Mutations in an antibody Fv modeled against a Roadblock/LAMTOR2 domain

The surface covered by the binder comprised a stretch of beta strand, its adjoining loops and neighboring helices on a Roadblock/LAMTOR2 domain-containing protein from Nitrososphaerota. All structures and effects on binding were computed, and none was tested by experiment.

Target sequence: MSRQHSPLDVCNQILEMDDSIRFVGRIKDKKVVAFARNTSKTPLLDSELGNMAHYWASIKAGVEEMFDGPLGKTNWMITAKEYVKLVTLFLDDGLLIFSLEVEADHDSIIKQIQNLNLSL

Starting Fv: VH: QVQLVQSGAEVKKPGASVKVSCKASGYIFLLDLINWMRQAPGQGLEWMGWIDRDDGDTKYADKFQGRVTFTLDTSISTAYMELSRLRSDDTAVYYCAREGGMQLYFDYWGQGTLVTVSS VL: DVVMTQSPLSLPVTLGQPASISCRSSQSLLLGDGVYLLHWYLQKPGQSPQLLIYKASNRASGVPDRFSGSGSGTDFTLKISRVEAEDVGVYYCMQSLYWPYTFGQGTKLEIK

Co-folded model of the target and the binder:
Amino acid sequence: MSRQHSPLDVCNQILEMDDSIRFVGRIKDKKVVAFARNTSKTPLLDSELGNMAHYWASIKAGVEEMFDGPLGKTNWMITAKEYVKLVTLFLDDGLLIFSLEVEADHDSIIKQIQNLNLSL
Amino acid sequence: QVQLVQSGAEVKKPGASVKVSCKASGYIFLLDLINWMRQAPGQGLEWMGWIDRDDGDTKYADKFQGRVTFTLDTSISTAYMELSRLRSDDTAVYYCAREGGMQLYFDYWGQGTLVTVSS
Amino acid sequence: DVVMTQSPLSLPVTLGQPASISCRSSQSLLLGDGVYLLHWYLQKPGQSPQLLIYKASNRASGVPDRFSGSGSGTDFTLKISRVEAEDVGVYYCMQSLYWPYTFGQGTKLEIK
């Protein structure tokens, strides 16, 4: 059994961890390389806004890196919207972006994802 | 309306360099990539890489790494592609094309710039 | 690199008849959630390429509904329900899931 899976397999694995996870996307080199969504939930963004959300997260992540010297590396960011929470998790070679129901325990979910020992 | 206007045709000798410009107009939102492709006479399309117009980051296809450089002049909304150490097989029409952020396809193309490399 | 293989490479068609172009990739183009990063461009004689179909099946703005795209995995098809004179040119498929982005060889559509 391989210890490493495709980016899409990883997105699906994360999505299955908790029903409160609405979608999972993987970004490398300013490119979405995989994503998965909970098909039991109606998407909140159309495809164009979804594209922009991934791109914007990539820009925000780049800006955060300017503070890494004095503050250390960024582990993750969260944006709490009225209808959803958007999480950007920083990996060694890119970003993992996922959205959660507003009532979800994001601290617990983030810890579980970090404990998956993702080899992307 | 969105337009990408490229510089005019060029004739170069082997070993020289060429710099092609691609001026963007007709839209305000700048969160996009400018991709560069080429098409040799009678041949298909080949992707060369991109430049991100927001932060100047670049990606080059391995085949062109070390010979191609993408730059920006944001004051005039223009991207540049410079190809060095030209060979006769670099004769092609060079295109710029817009890729909106995370769109992953090209919605607008420049008109193309013929670069002829002859000894 | 992902190899994109089109067939046929030359497609003579009678005006008003349907046409079909196949594109096969050496790897699956699935991004996720049923989305495939396979796109179709038309290069009319003397012009730059223009977008026809993006993400396998979505028509670009201004593209007539006689054009349709379909397929999944590694096998994709562009169909023209009734060929018109303005449809003459070279059709390219492109994948954008893997670096480098790669194009098919092109299919030249002509009126016979």

Binder residues carry the prefix H: (heavy chain) or L: (light chain), and target residues carry none. Numbering is sequential along each chain. Each trial was built on and compared with the best design so far, termed the current lead.

Trial 1 combined H:L31->S and L:D33->M. H:L31 had rested against Y55, while L:D33 had contacted F35 and formed a salt bridge with R37. Once these mutations were introduced, the Fv became a far weaker binder in the prediction, and both were discarded. The variant could not be placed reliably on the target. Losing either the hydrophobic contact or the charge pair may have been responsible.

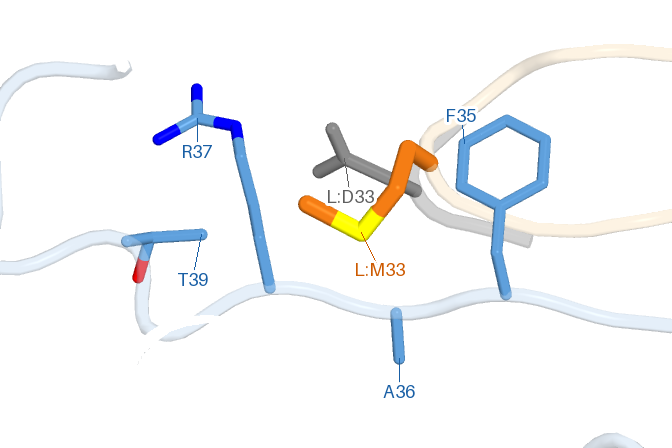
L:D33->M is shown near F35 and R37, with the old side chain gray, the new one orange and target residues blue. Each close-up shows one of several predicted models, with close polar atoms joined by dashes; the description keeps to bonds found in a majority of the models.

Trial 2 introduced H:F29->M, H:D52->K, H:G101->Q and L:L31->F. H:F29 had grazed M52, H:G101 had grazed N51 and Y55, and H:D52 had paired with K30. L:L31 had lain along V32 to F35, sharing a backbone hydrogen bond with F35. With these mutations, the complex was predicted to form far less readily, and none was kept. No dependable binding geometry emerged. A lysine facing K30 would plausibly be repelled, although added bulk elsewhere could also have interfered.

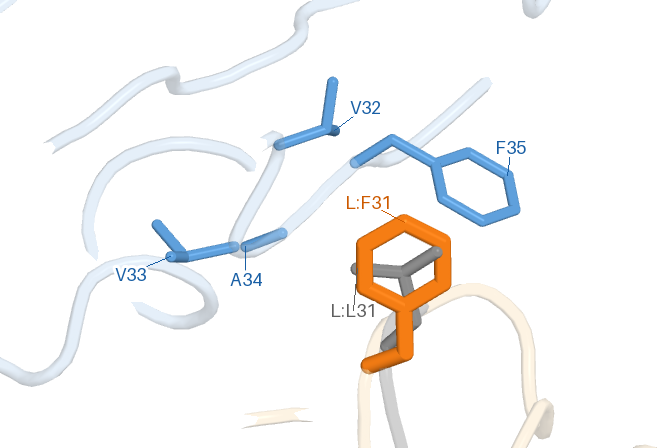
L:L31->F is shown beside target residues V32 to F35.

Trial 3 comprised H:D52->Y, H:D57->P, H:K59->G and L:D33->Y. H:D57 had contacted K30, and H:D52, H:K59 and L:D33 had formed salt bridges with K30, D29 and R37, respectively. The predicted result was a far worse binder, which was set aside. Its contacts could not be assigned, but removing the partners of these charged target residues was a likely cause.

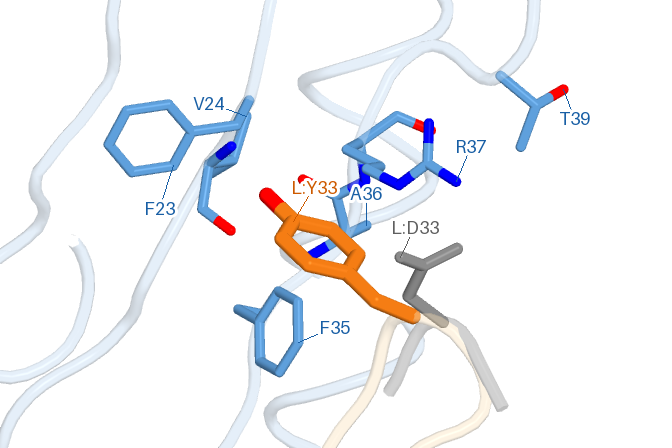
L:D33->Y is shown near F35, R37 and T39, with the variant laid onto the earlier design's pose.

Trial 4 paired H:Q103->N with L:L97->Y. H:Q103 had made no consistent target contact, whereas the backbone of L:L97 had hydrogen-bonded to K31. In this model, the pair appeared to leave the Fv much worse at binding, and it was dropped. The variant's placement was too uncertain to explain the loss, though tyrosine may have crowded the strand.

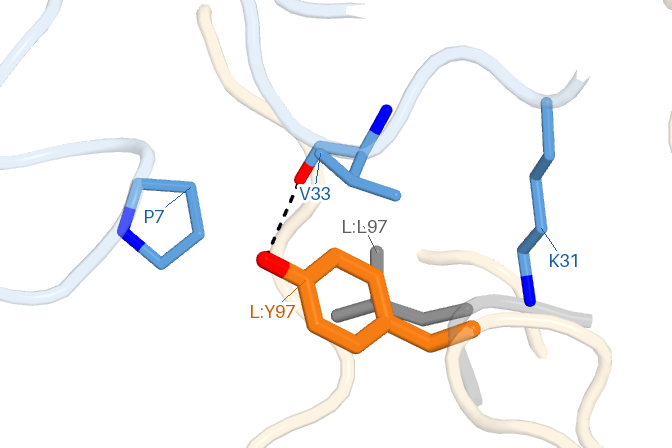
L:L97->Y is shown with target residues P7, K31 and V33.

Trial 5 made L:L31->I and L:G32->N in CDR-L1, where the leucine had followed the target strand and the glycine had lightly touched L8 and F35. Once both were introduced, predicted binding became far weaker, and the starting design remained the current lead. No reliable complex was obtained. Beta branching or the loss of glycine's flexibility may have distorted the loop.

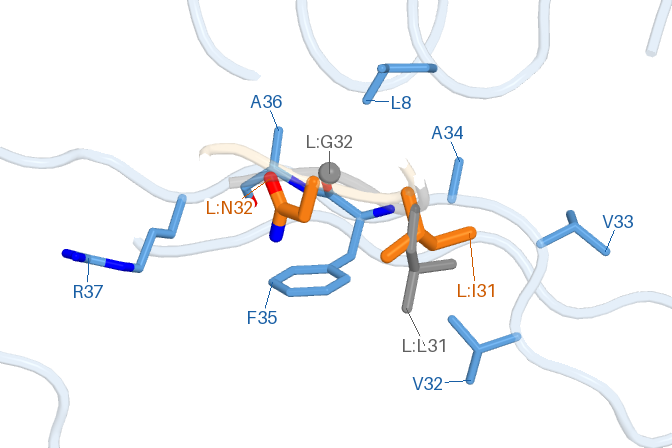
L:L31->I and L:G32->N are shown near L8 and V32 to R37, with the variant laid onto the earlier design's pose.

Trial 6 combined H:L31->I and H:L104->S, replacing leucines that had contacted Y55 and K31, respectively. The complex was predicted to form more readily, and this variant became the current lead. H:I31 still met Y55, while H:S104 only brushed K31. No new contact explained the gain, although a small polar residue may have suited the charged surroundings of K31 better.

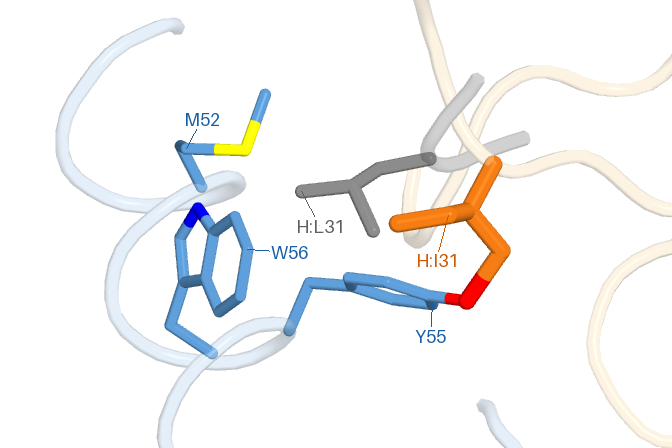
H:L31->I is shown with target residues M52, Y55 and W56.

Trial 7 introduced L:L30->V, L:L31->I, L:G32->D and L:D33->E, in the segment that had contacted L8, V32 to F35, and R37. The prediction was a worse binder, and none was retained. L:D32 took over the R37 salt bridge and L:E33 disengaged. L:I31 kept the backbone bond to F35 but otherwise met only V33, and CDR-L3 lost hydrogen bonds to K31. A looser fit along the strand probably outweighed a new salt bridge between H:D57 and K30.

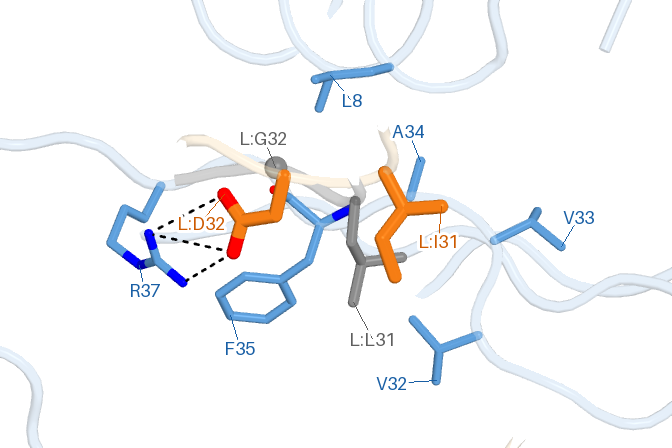
L:L31->I and L:G32->D are shown near V33, F35 and R37.

Trial 8 paired H:D54->Y with H:M102->F. The aspartate had skimmed Y55 and I59, and the methionine had sat between strand and helix, touching I27, K30 to V32, N51, H54 and Y55. In this model, the pair appeared to leave the Fv better at binding, and both were carried forward. H:Y54 lay against W56 and I59, H:F102 exchanged N51 for S58, and H:D52 gained a hydrogen bond to Y55. Either ring may have helped by covering more of the helix's nonpolar surface, despite some contacts lost elsewhere.

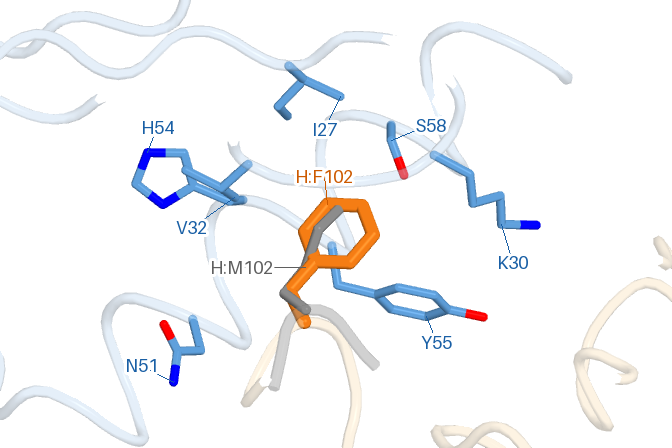
H:M102->F is shown among target residues I27, V32, H54, Y55 and S58.

Trial 9 made H:I31->F and L:K55->M. The isoleucine had contacted M52 and Y55, and the lysine had only grazed S47 and N51. Once these were introduced, predicted binding became neither appreciably tighter nor weaker, so the current lead stood. H:F31 reached the same partners, L:M55 made no lasting contact, and CDR-L1 gained contacts with F35. The larger ring apparently added little.

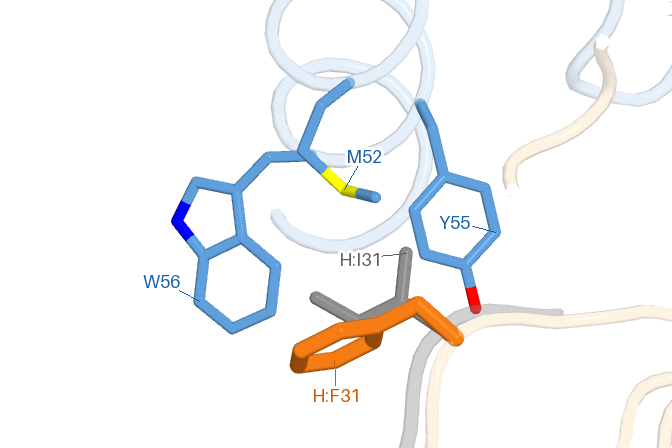
H:I31->F is shown with target residues M52, Y55 and W56.

Trial 10 comprised H:D52->L, H:Y54->L, H:F102->D and H:Y105->R. H:D52 had bonded to K30 and Y55, H:Y54 had covered W56 and I59, and H:F102 had lain between strand and helix, while H:Y105 had lacked a consistent partner. The complex was predicted to form far less readily, and the set was rejected. H:L52 lost the polar bonds, H:L54 retained only I59, and H:D102 touched only N51. Removing a paired charge while placing another in a largely nonpolar site probably contributed.

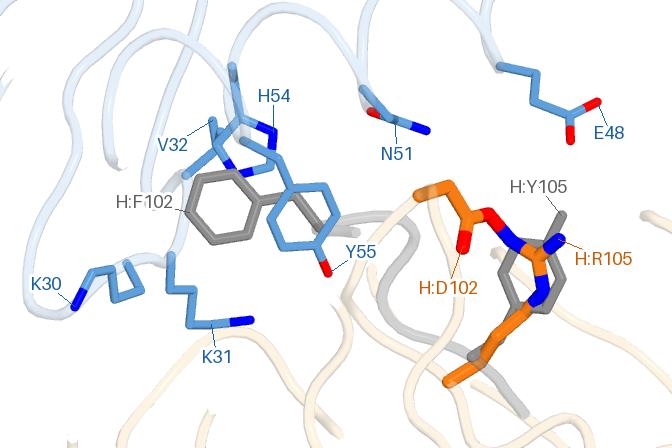
H:F102->D and H:Y105->R are shown with target residues K30, E48, N51 and Y55.

Trial 11 introduced H:Y54->L, H:F102->L, L:L30->V and L:W99->N. The heavy-chain rings had lain against the helix, L:L30 against L8, and L:W99 against D29 and K31, with a hydrogen bond to the D29 backbone. The predicted result was a worse binder, which was not kept. L:V30 still met L8, but H:L54 and L:N99 made only glancing contacts, and H:L102 retained just K30, H54 and Y55. The smaller side chains likely left the surface less well covered.

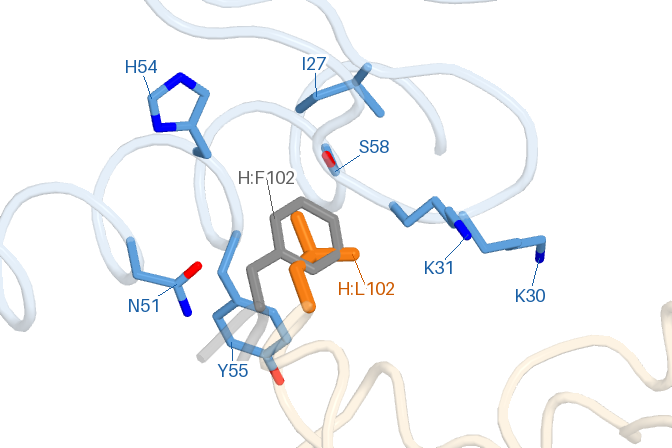
H:F102->L is shown with target residues I27, K30, H54 and Y55.

Trial 12 paired H:Y54->F with L:S96->G. The tyrosine had contacted W56 and I59, and the serine backbone had hydrogen-bonded to K31. In this model, the pair appeared to leave the Fv about as good at binding, and the current lead was unchanged. Both replacements preserved those contacts, suggesting that neither hydroxyl group was essential.

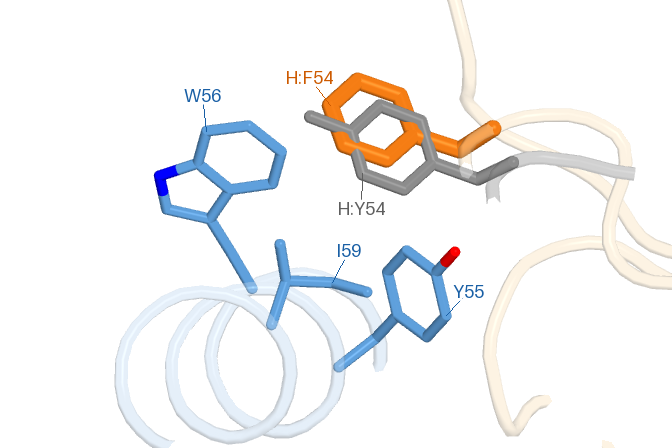
H:Y54->F is shown with target residues Y55, W56 and I59.

Trial 13 combined H:I31->H, L:G32->M, L:L37->W and L:S96->A. H:I31 had contacted M52 and Y55, L:G32 had grazed L8 and F35, and K31 had been brushed by L:L37 and bonded to the L:S96 backbone. Once these were introduced, the modeled Fv became a far weaker binder and was discarded. H:H31 reached W56, L:M32 met F35 and R37, and L:W37 met V32, but L:D33 lost its salt bridge. Added bulk in CDR-L1 may have displaced that acid from R37.

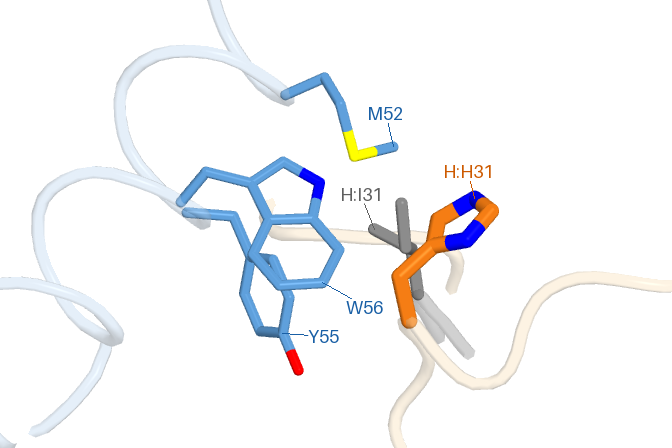
H:I31->H is shown with target residues M52, Y55 and W56.

Trial 14 comprised H:I28->T, H:L33->F, L:D33->E and L:W99->M. Neither heavy-chain residue had consistently touched the target, whereas L:D33 had paired with R37 and L:W99 had engaged D29 and K31. The complex was predicted to form more readily, and the variant became the current lead. H:F33 reached K30, K31 and Y55, L:E33 held R37 and added F35, and H:E99 gained a salt bridge to K31. L:M99 stayed against D29 and K31 without the hydrogen bond, and H:T28 remained unengaged. The new ring and charge pair were plausible contributors, but no mutation was isolated.

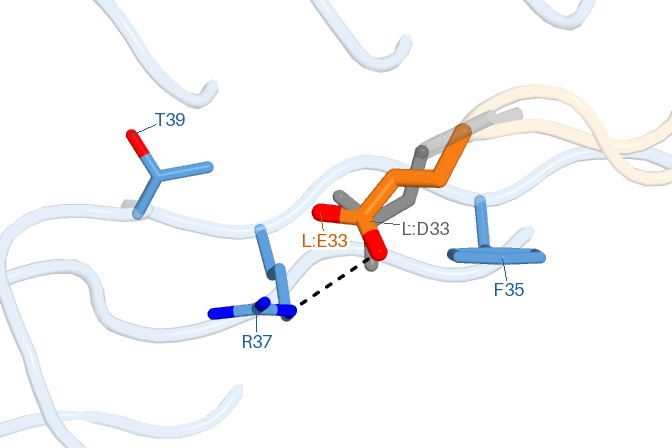
L:D33->E is shown with target residues F35, R37 and T39.

Trial 15 made L:G32->L and L:V35->T. Both original residues had lightly touched F35, and the glycine also L8. The prediction was a far worse binder, and neither was kept. L:L32 settled against F35, but L:L31 and L:E33 no longer packed there, L:T35 disengaged, and H:F33 lost Y55. The leucine may have wedged its neighbors away from the strand.

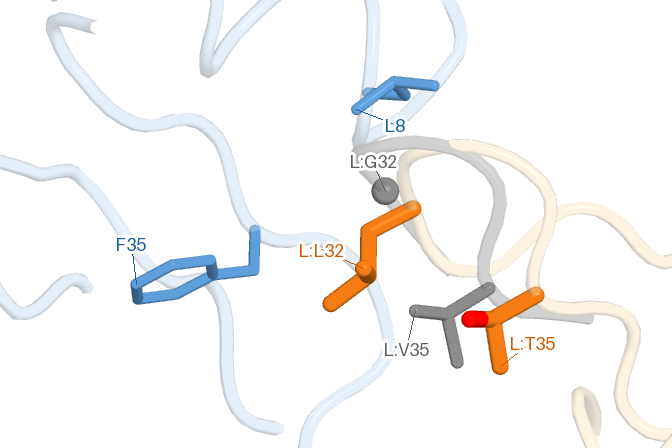
L:G32->L and L:V35->T are shown with target residues L8 and F35.

The best design overall came from trial 14 and was predicted to bind far better than the starting Fv. It carried H:I28->T, H:L31->I, H:L33->F, H:D54->Y, H:M102->F, H:L104->S, L:D33->E and L:W99->M.

Final Fv: VH: QVQLVQSGAEVKKPGASVKVSCKASGYTFLIDFINWMRQAPGQGLEWMGWIDRYDGDTKYADKFQGRVTFTLDTSISTAYMELSRLRSDDTAVYYCAREGGFQSYFDYWGQGTLVTVSS VL: DVVMTQSPLSLPVTLGQPASISCRSSQSLLLGEGVYLLHWYLQKPGQSPQLLIYKASNRASGVPDRFSGSGSGTDFTLKISRVEAEDVGVYYCMQSLYMPYTFGQGTKLEIK

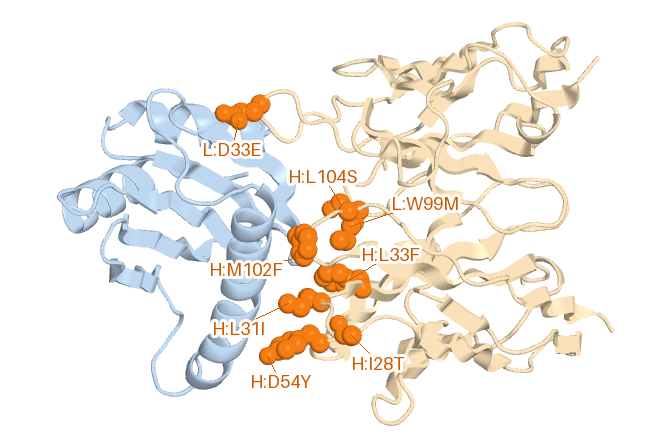
The final complex is shown with the target pale blue, the binder pale orange and side chains differing from the start as orange spheres.

On the helix, the predictions favored hydrophobic cover: isoleucine at H:31 against Y55 and W56, tyrosine or phenylalanine at H:54 against W56 and I59, and phenylalanine at H:33 and H:102. The final interface was modeled with confidence, but it placed H:F102 against N51 and M52, unlike earlier models, so that ring's exact seat remained uncertain. Around the target's charged loop, they favored complementary charges, with H:D52, H:D55 and H:D57 at K30, H:E99 at K31, and H:K59 at D29.

Along the strand, the predictions favored leucine at L:31, backbone-bonded to F35, glycine at L:32, and an acid at L:33 positioned to reach R37. Because mutations always came in groups, these preferences were inferences. The changes to avoid, on this evidence, were removing salt-bridge partners, shrinking the rings at H:54 and H:102, and replacing L:L31 or L:G32, which accompanied poorer predicted binding whenever it was tried.